Client: What surface does this nanobody cover on its target, a bacterial DUF433 domain-containing protein?

The target sequence is MQLEDYFDFQRPDDIRVKGTRIGIETILYDFIHRARTPEQIAQTYPSLNLEQVYATILYYLHNKEAVSNYIADWLEWSHQQLKAQQLNPSPSAIRLRKLRAEREAIEKG

The starting nanobody is QLQLVESGGGLVQAGGSMRLSCAASRNIGRLVMGWHRQAPGKQRELVAKIDYTLTVYADSVKGRFTISRDNTKNTVYLQMNSLKVEDTAVYYCAAHEFRSLDYYWGQGTQVTVSS

Computed backbone of the complex, before any changes:
Amino acid sequence: MQLEDYFDFQRPDDIRVKGTRIGIETILYDFIHRARTPEQIAQTYPSLNLEQVYATILYYLHNKEAVSNYIADWLEWSHQQLKAQQLNPSPSAIRLRKLRAEREAIEKG
Amino acid sequence: QLQLVESGGGLVQAGGSMRLSCAASRNIGRLVMGWHRQAPGKQRELVAKIDYTLTVYADSVKGRFTISRDNTKNTVYLQMNSLKVEDTAVYYCAAHEFRSLDYYWGQGTQVTVSS
């Protein structure tokens, strides 16, 4: 089994753990910037097992410069997406905000 | 604005090799670069993409084609080895920003593989 077999490489700017919707950036952000252990990460995401988390970390270590640039680009992209959503929220985002506001009103009432 | 110009296409015998080049009009260092192809009567399909040193290949070309880039020349290459008749297509260079849906396309270069 090759290390690359753990991932879906649909796009080099959107690498996901095979069989899941989880991007490598989700795992690596937790590992690098939130100092989470691989065990904590696997517990956080029900669709992941520990082997997949370690494989992702190993992939990062083997491709450190390129994956670090990927994560930096992802951080910039995600900030731009949040800004765009605040200005032009999707129908799903509008619906979710409305549901949260209704729930908070009930809980305070 | 980004302009992409392909070169290197032509006629080649099956089993042969060919290298395509794509010259960009500005710095490509942070762009996702790629090659797509369209055979007669078929839809355009991804061949290969590169972001930094991270690469993705269509299953039909794995082990035979290699995408590479030279950021100092603002150029992306596609080395095509062990060519097959089914590789015959117009090959297009493509570029986009990280996870952007807004693609820049070249005008294409014909690759014809004869038996």

Consultant: It covers a target loop from Phe9 to Asp14 and a helical face bearing Tyr70, Asp73, Trp74 and Trp77, a largely acidic and aromatic patch. The structures are computed, so every effect on binding is predicted rather than measured. Numbering is sequential along each chain, not by antibody convention.

Client: What does Glu97Lys + Phe98Arg do in the binder's CDR3?

Consultant: Glu97 grazes target Asp13, while Phe98 lies against target Asp13, Tyr70, Asp73, Trp74 and Trp77. The modelled interaction gets much weaker, with no reliable placement of the binder. Arginine probably replaces the ring poorly among those aromatics, though neither substitution is isolated.

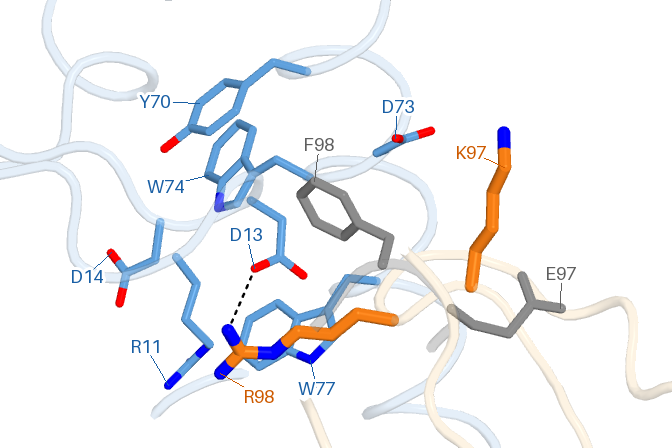
Glu97Lys + Phe98Arg, with old side chains gray, new ones orange and target residues, including Asp13 and Trp74, blue. These views use one predicted model apiece and draw its polar contacts as dashes; the discussion ignores those that don't recur across predictions.

Client: And Asp51Val + Leu101Glu?

Consultant: Asp51, in CDR2, touches target Pro12 and sits near target Asp73; Leu101, in CDR3, has no lasting contact. The predicted effect is strongly positive, making this the parent sequence for further designs. Val51 keeps the Pro12 contact, Glu101 forms a salt bridge with target Arg11, and binder Tyr52 gains contacts with target Tyr70 and the Asn69 backbone. Relieving repulsion from Asp73 plausibly helps, but either substitution could contribute.

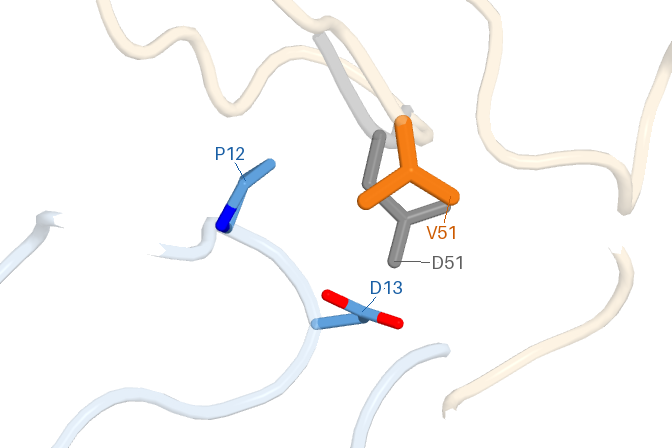
Asp51Val beside target Pro12 and Asp13.

Client: What about His96Arg + Glu101Leu?

Consultant: His96, in CDR3, brushes target Arg11 and Asp13, and Glu101 pairs with that arginine. The modelled interaction becomes far weaker, and no convincing complex emerges. Adding positive charge near Arg11 while removing an acid may be unfavorable.

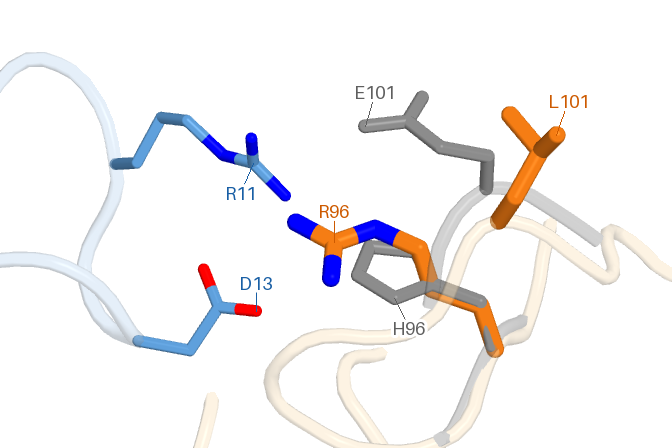
His96Arg + Glu101Leu, overlaid on the parent pose near target Arg11 and Asp13.

Client: And His96Tyr alone?

Consultant: His96 makes the same light contacts with the target loop. The predicted effect is strongly negative. Without a dependable pose, contacts cannot explain why tyrosine suits this parent sequence poorly.

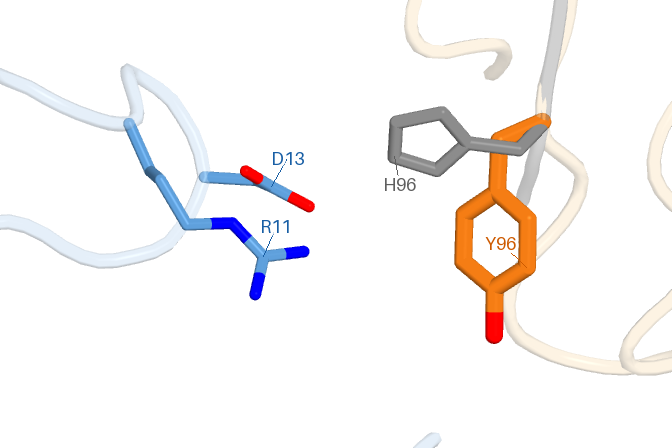
His96Tyr, overlaid on the parent pose near target Arg11 and Asp13.

Client: How does Val51Leu + Arg99Asp fare?

Consultant: Val51 rests on target Pro12. Arg99, in CDR3, forms salt bridges with target Asp14 and Glu25, hydrogen-bonds to Tyr70 and the Asp13 backbone, and leans on Trp77. The modelled interaction gets much weaker, leaving the binder's position uncertain. I suspect the charge reversal, which puts an acid among acids.

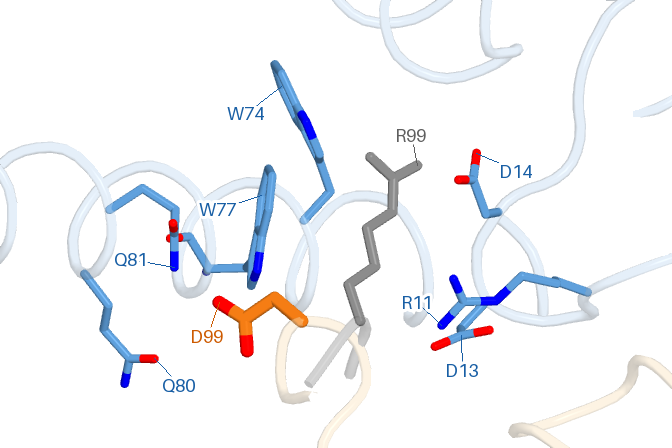
Arg99Asp, overlaid on the parent pose near target Asp13, Asp14 and Trp77.

Client: What happens with Asp102Asn?

Consultant: This CDR3 aspartate makes no consistent target contact. The modelled interaction gets stronger, so Asn102 joins the parent sequence. It has no steady partner either, while target Arg11 loses both its salt bridge to binder Glu101 and its proximity to binder Lys49. Shedding negative charge near an acidic surface may help, but the contacts leave the cause open.

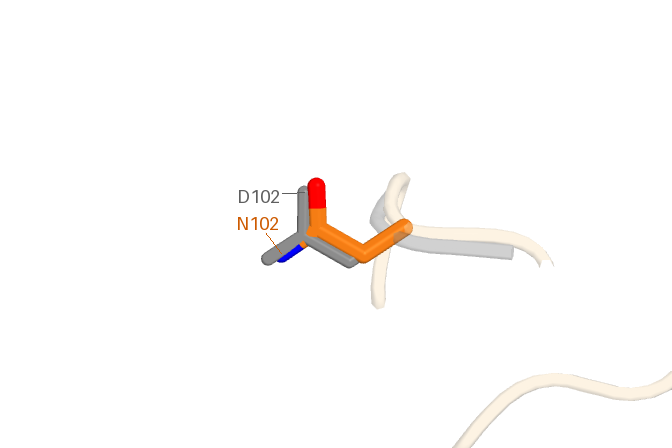
Asp102Asn, with no target residue close enough to draw.

Client: And His96Arg + Asn102Pro?

Consultant: His96 now just skims target Asp13, and Asn102 has no regular contact. The predicted effect is sharply negative, without a trustworthy pose. Arginine may fit poorly, or proline, which restricts the backbone, may distort CDR3.

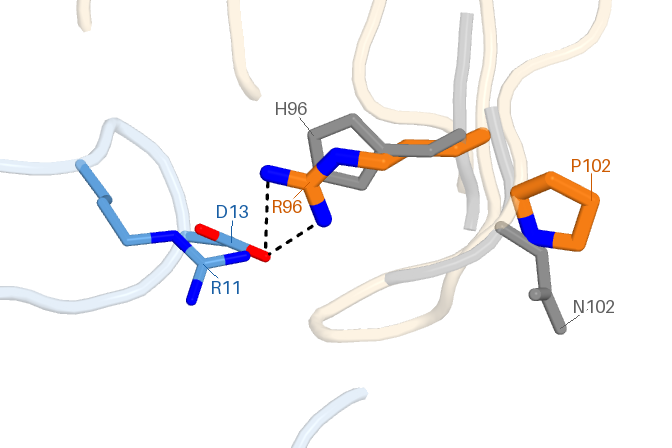
His96Arg + Asn102Pro with target Arg11 and Asp13.

Client: What about Tyr52Asp + Arg99Tyr?

Consultant: Tyr52, in CDR2, lies along target Ala66, Asn69 and Tyr70 and hydrogen-bonds to Asp73; Arg99 holds target Asp14 and Glu25. The modelled interaction is far weaker, with no clear placement. Likely costs are the lost salt bridges and a new acid beside Asp73.

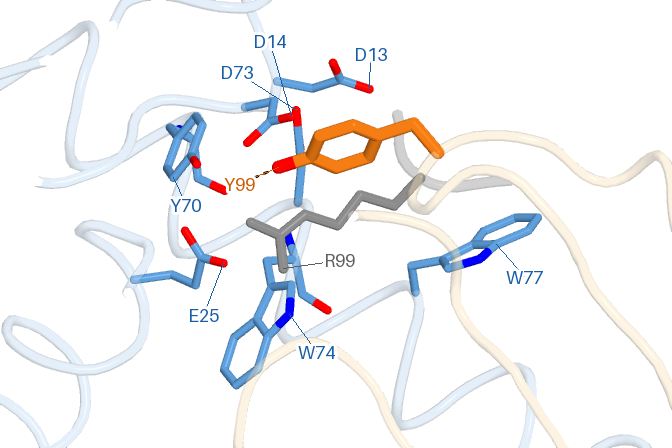
Arg99Tyr with target Asp14, Glu25 and Trp77.

Client: And Arg30Glu + Tyr52Asn?

Consultant: Arg30, in CDR1, forms a salt bridge with target Asp73, which Tyr52 also engages. A large negative effect is predicted, and the arrangement is unresolved. Glutamate could repel Asp73, while asparagine would cover less of the helix.

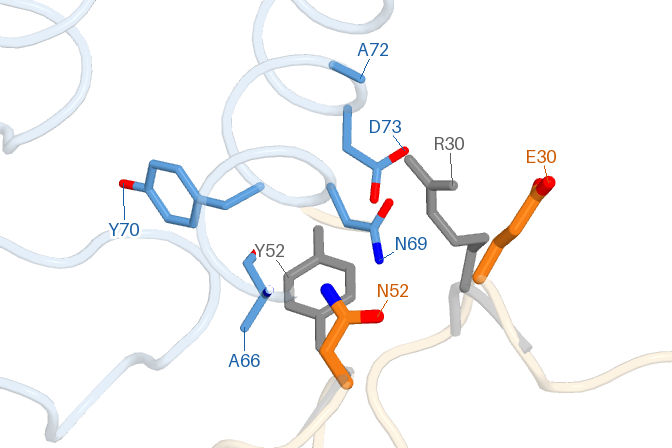
Arg30Glu + Tyr52Asn, overlaid on the parent pose near target Asn69 and Asp73.

Client: What does Leu54Phe + Arg99Thr give?

Consultant: Leu54, in CDR2, currently touches target Pro12, and Arg99 reaches the target's acids. The modelled interaction weakens greatly, yielding no credible pose. Threonine is probably too short and lacks the charge to replace arginine; phenylalanine's share is unknown.

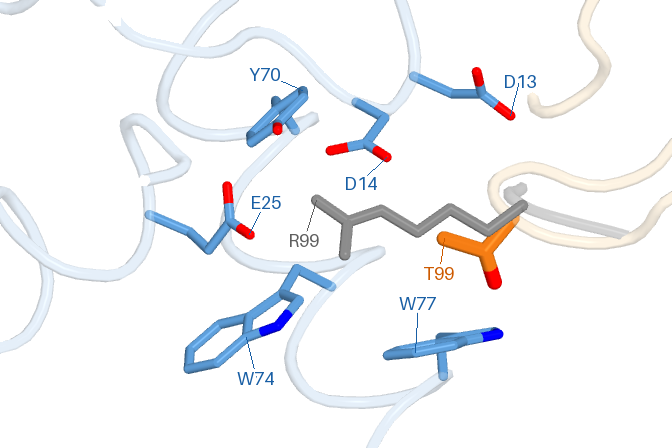
Arg99Thr, overlaid on the parent pose near target Asp14 and Glu25.

Client: And Arg30Tyr + Val56Ile?

Consultant: Arg30 pairs with target Asp73, while Val56, in CDR2, meets target Gln10 and Pro12. The predicted effect is strongly negative, and the binder cannot be placed reliably. Losing the salt bridge is a plausible cause, though not an isolated one.

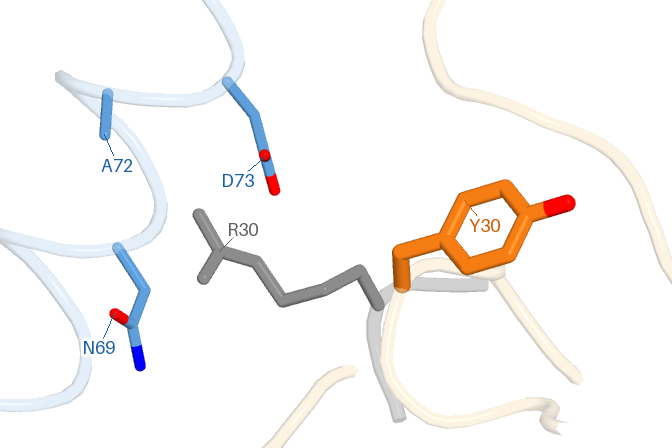
Arg30Tyr, overlaid on the parent pose near target Asn69, Ala72 and Asp73.

Client: How about Leu54Lys + Phe98Leu?

Consultant: Leu54 sits on target Pro12, and Phe98 nestles among the target's aromatics. The modelled interaction gets much weaker. The binder shifts, with Lys54 meeting target Phe9 and Leu98 retaining only target Asp13. This suggests leucine cannot stand in for the ring, although lysine may also drive the movement.

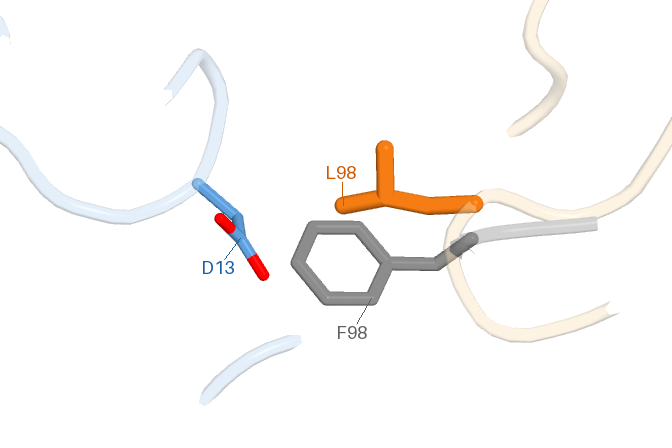
Phe98Leu beside target Asp13, with the old binder overlaid on the new pose.

Client: What does Arg99Met do by itself?

Consultant: Arg99 links target Asp13, Asp14, Glu25, Tyr70 and Trp77. The predicted effect is heavily negative, with no well-defined complex. Methionine is long but uncharged, so this single substitution points to arginine's charge and hydrogen bonding as important.

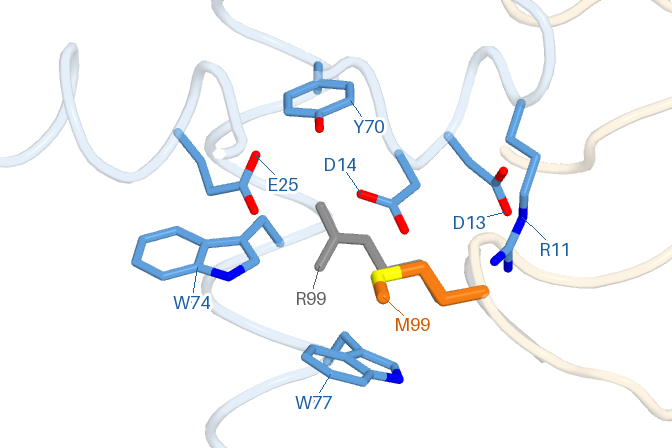
Arg99Met, overlaid on the parent pose near target Asp14, Glu25 and Tyr70.

Client: And Val51Leu + Glu97Arg?

Consultant: Val51 contacts target Pro12, and Glu97 only grazes target Asp13. The modelled interaction gets stronger, and both substitutions enter the parent sequence. Leu51 spans Pro12 and Asp13, Arg97 still hardly meets Asp13, and binder Arg30 gains a salt bridge with target Glu76. Fuller packing, better charge complementarity or both may be responsible.

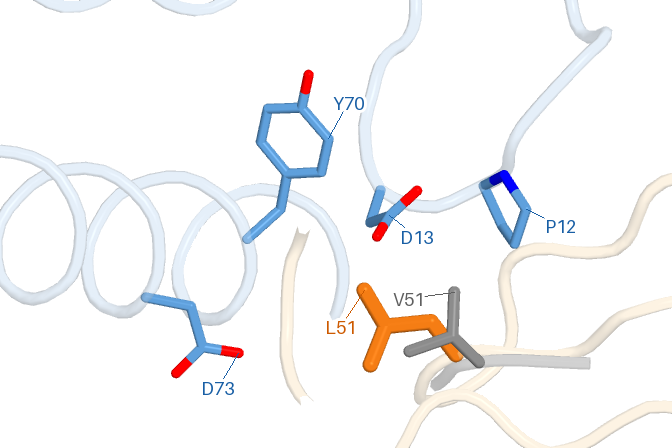
Val51Leu with target Pro12, Asp13, Tyr70 and Asp73.

Client: What comes of Ile50Met + Arg99Leu?

Consultant: Ile50, in CDR2, makes only glancing contact with target Pro12, while Arg99 still bridges to target Asp14 and Glu25. The predicted effect is strongly negative, and the binder has no convincing position. Leucine's side chain can form neither salt bridges nor hydrogen bonds, which probably explains the loss, although methionine's contribution cannot be separated.

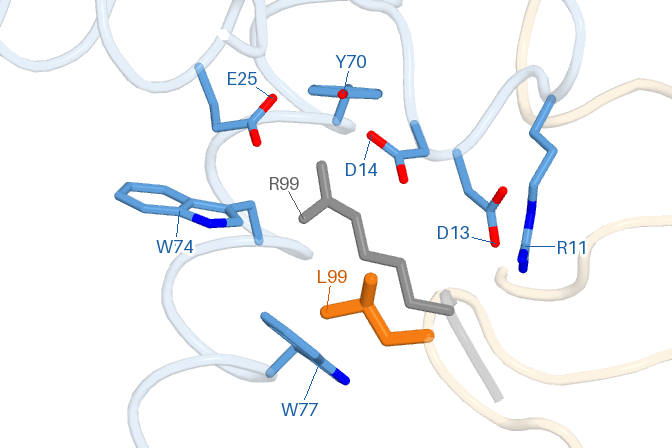
Arg99Leu, overlaid on the parent pose near target Asp14, Glu25 and Trp77.

Client: What about His96Tyr + Glu101Leu?

Consultant: His96 lightly touches target Arg11 and Asp13, while Glu101 has no stable partner. The modelled interaction is about the same, so the parent sequence stays. Tyr96 packs against both residues and hydrogen-bonds to Asp13; Leu101 gains no lasting contact. Since His96Tyr alone is predicted to be costly in an earlier parent sequence, its effect apparently depends on the surrounding residues.

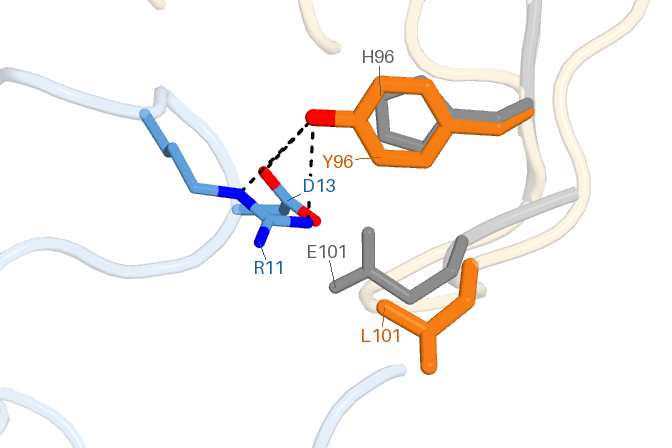
His96Tyr + Glu101Leu with target Arg11 and Asp13.

Client: How does Val56Ile + His96Ser compare?

Consultant: Val56 now lies along target Phe9, Gln10, Arg11 and Pro12, and His96 brushes target Arg11 and Asp13. The predicted effect is roughly neutral, and neither substitution is carried forward. Ile56 keeps those loop contacts except Gln10, while Ser96 has no regular partner. The histidine's light contacts seem dispensable in this parent sequence, and isoleucine appears to offer much the same nonpolar surface as valine.

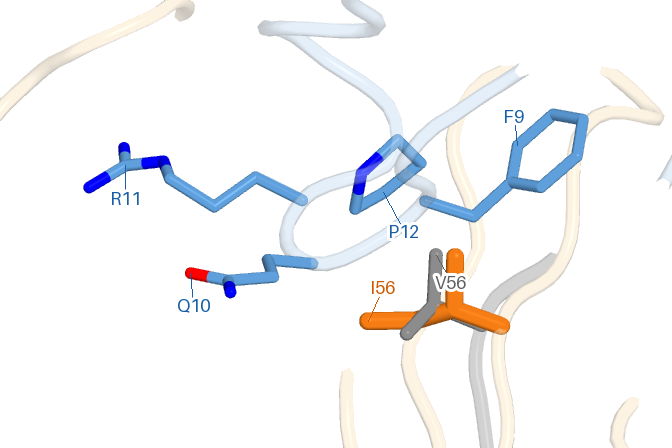
Val56Ile beside target Phe9, Gln10, Arg11 and Pro12.

Client: And Val56Tyr?

Consultant: Val56 covers that same target stretch, Phe9 to Pro12. The modelled interaction is essentially unchanged, so valine remains. Tyr56 meets only target Phe9 and Gln10, while binder Leu54 picks up target Tyr59. The position seems to have room for a larger side chain, with gained and lost contacts perhaps balancing.

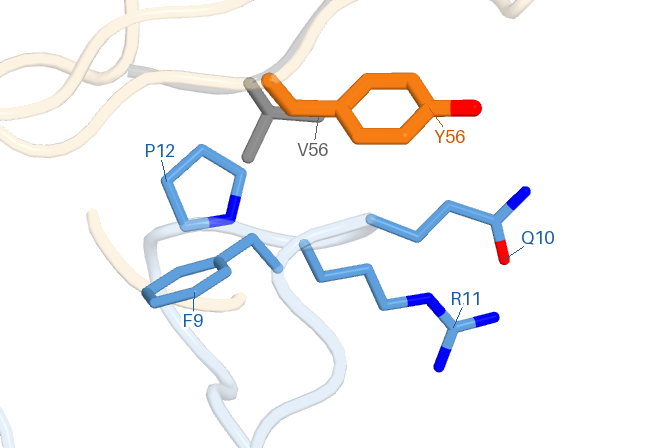
Val56Tyr beside target Phe9, Gln10, Arg11 and Pro12.

Client: What does Val32His + Arg99Met do?

Consultant: Val32, in CDR1, rests against target Asp13, and Arg99 makes its salt bridges and hydrogen bonds. The modelled interaction gets much weaker. The binder moves: His32 just reaches target Pro12, and Leu51 leaves the target loop for Tyr70. Met99 still touches target Asp13 and Trp77 but makes none of arginine's polar contacts. As with Arg99Met alone, this suggests that packing is not enough at this position.

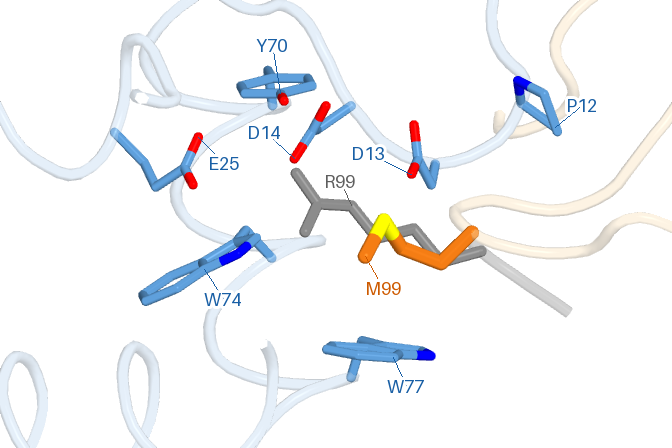
Arg99Met with target Asp13, Asp14, Glu25 and Trp77.

Client: Which design comes out best overall?

Consultant: The one carrying Asp51Leu + Glu97Arg + Leu101Glu + Asp102Asn relative to the start. Its modelled interaction is far stronger than the starting nanobody's, and its interface is predicted with confidence.

Its sequence is QLQLVESGGGLVQAGGSMRLSCAASRNIGRLVMGWHRQAPGKQRELVAKILYTLTVYADSVKGRFTISRDNTKNTVYLQMNSLKVEDTAVYYCAAHRFRSENYYWGQGTQVTVSS

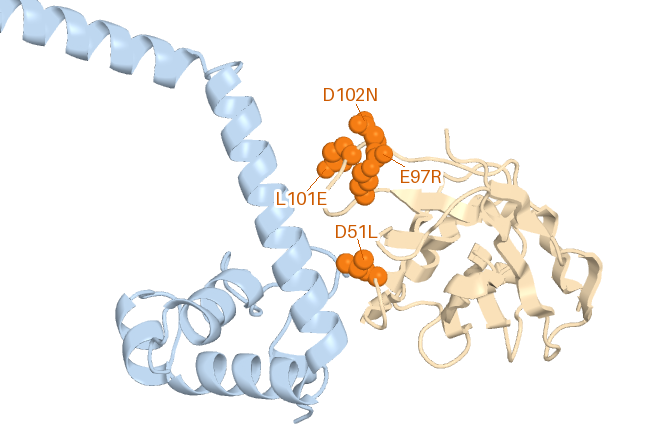
The whole final complex, with the target pale blue, the binder pale orange and side chains that differ from the start as orange spheres.

Client: So what does this target want from a binder?

Consultant: The predictions favor a CDR3 with Arg99 reaching target Asp14 and Glu25, and the Phe98 ring set among target Tyr70, Trp74 and Trp77. The evidence is firmest for Arg99, because one design isolates its replacement; Phe98 changes only alongside other positions. With that same caveat, they favor a positive Arg30 facing target Asp73 and Glu76, an aromatic, hydrogen-bonding Tyr52 along the helix, and an aliphatic side chain at binder position 51 against target Pro12.

They disfavor neutral or acidic replacements for Arg99, and acids near target Asp73. Every design carried forward removes a binder acid, although one adds another elsewhere, so placement probably matters as well as overall charge. Binder position 56 tolerates valine, isoleucine or tyrosine in the final parent sequence. Position 96 calls for more care: both designs with arginine there have strongly negative predicted effects, and tyrosine's effect appears to depend on the rest of the sequence.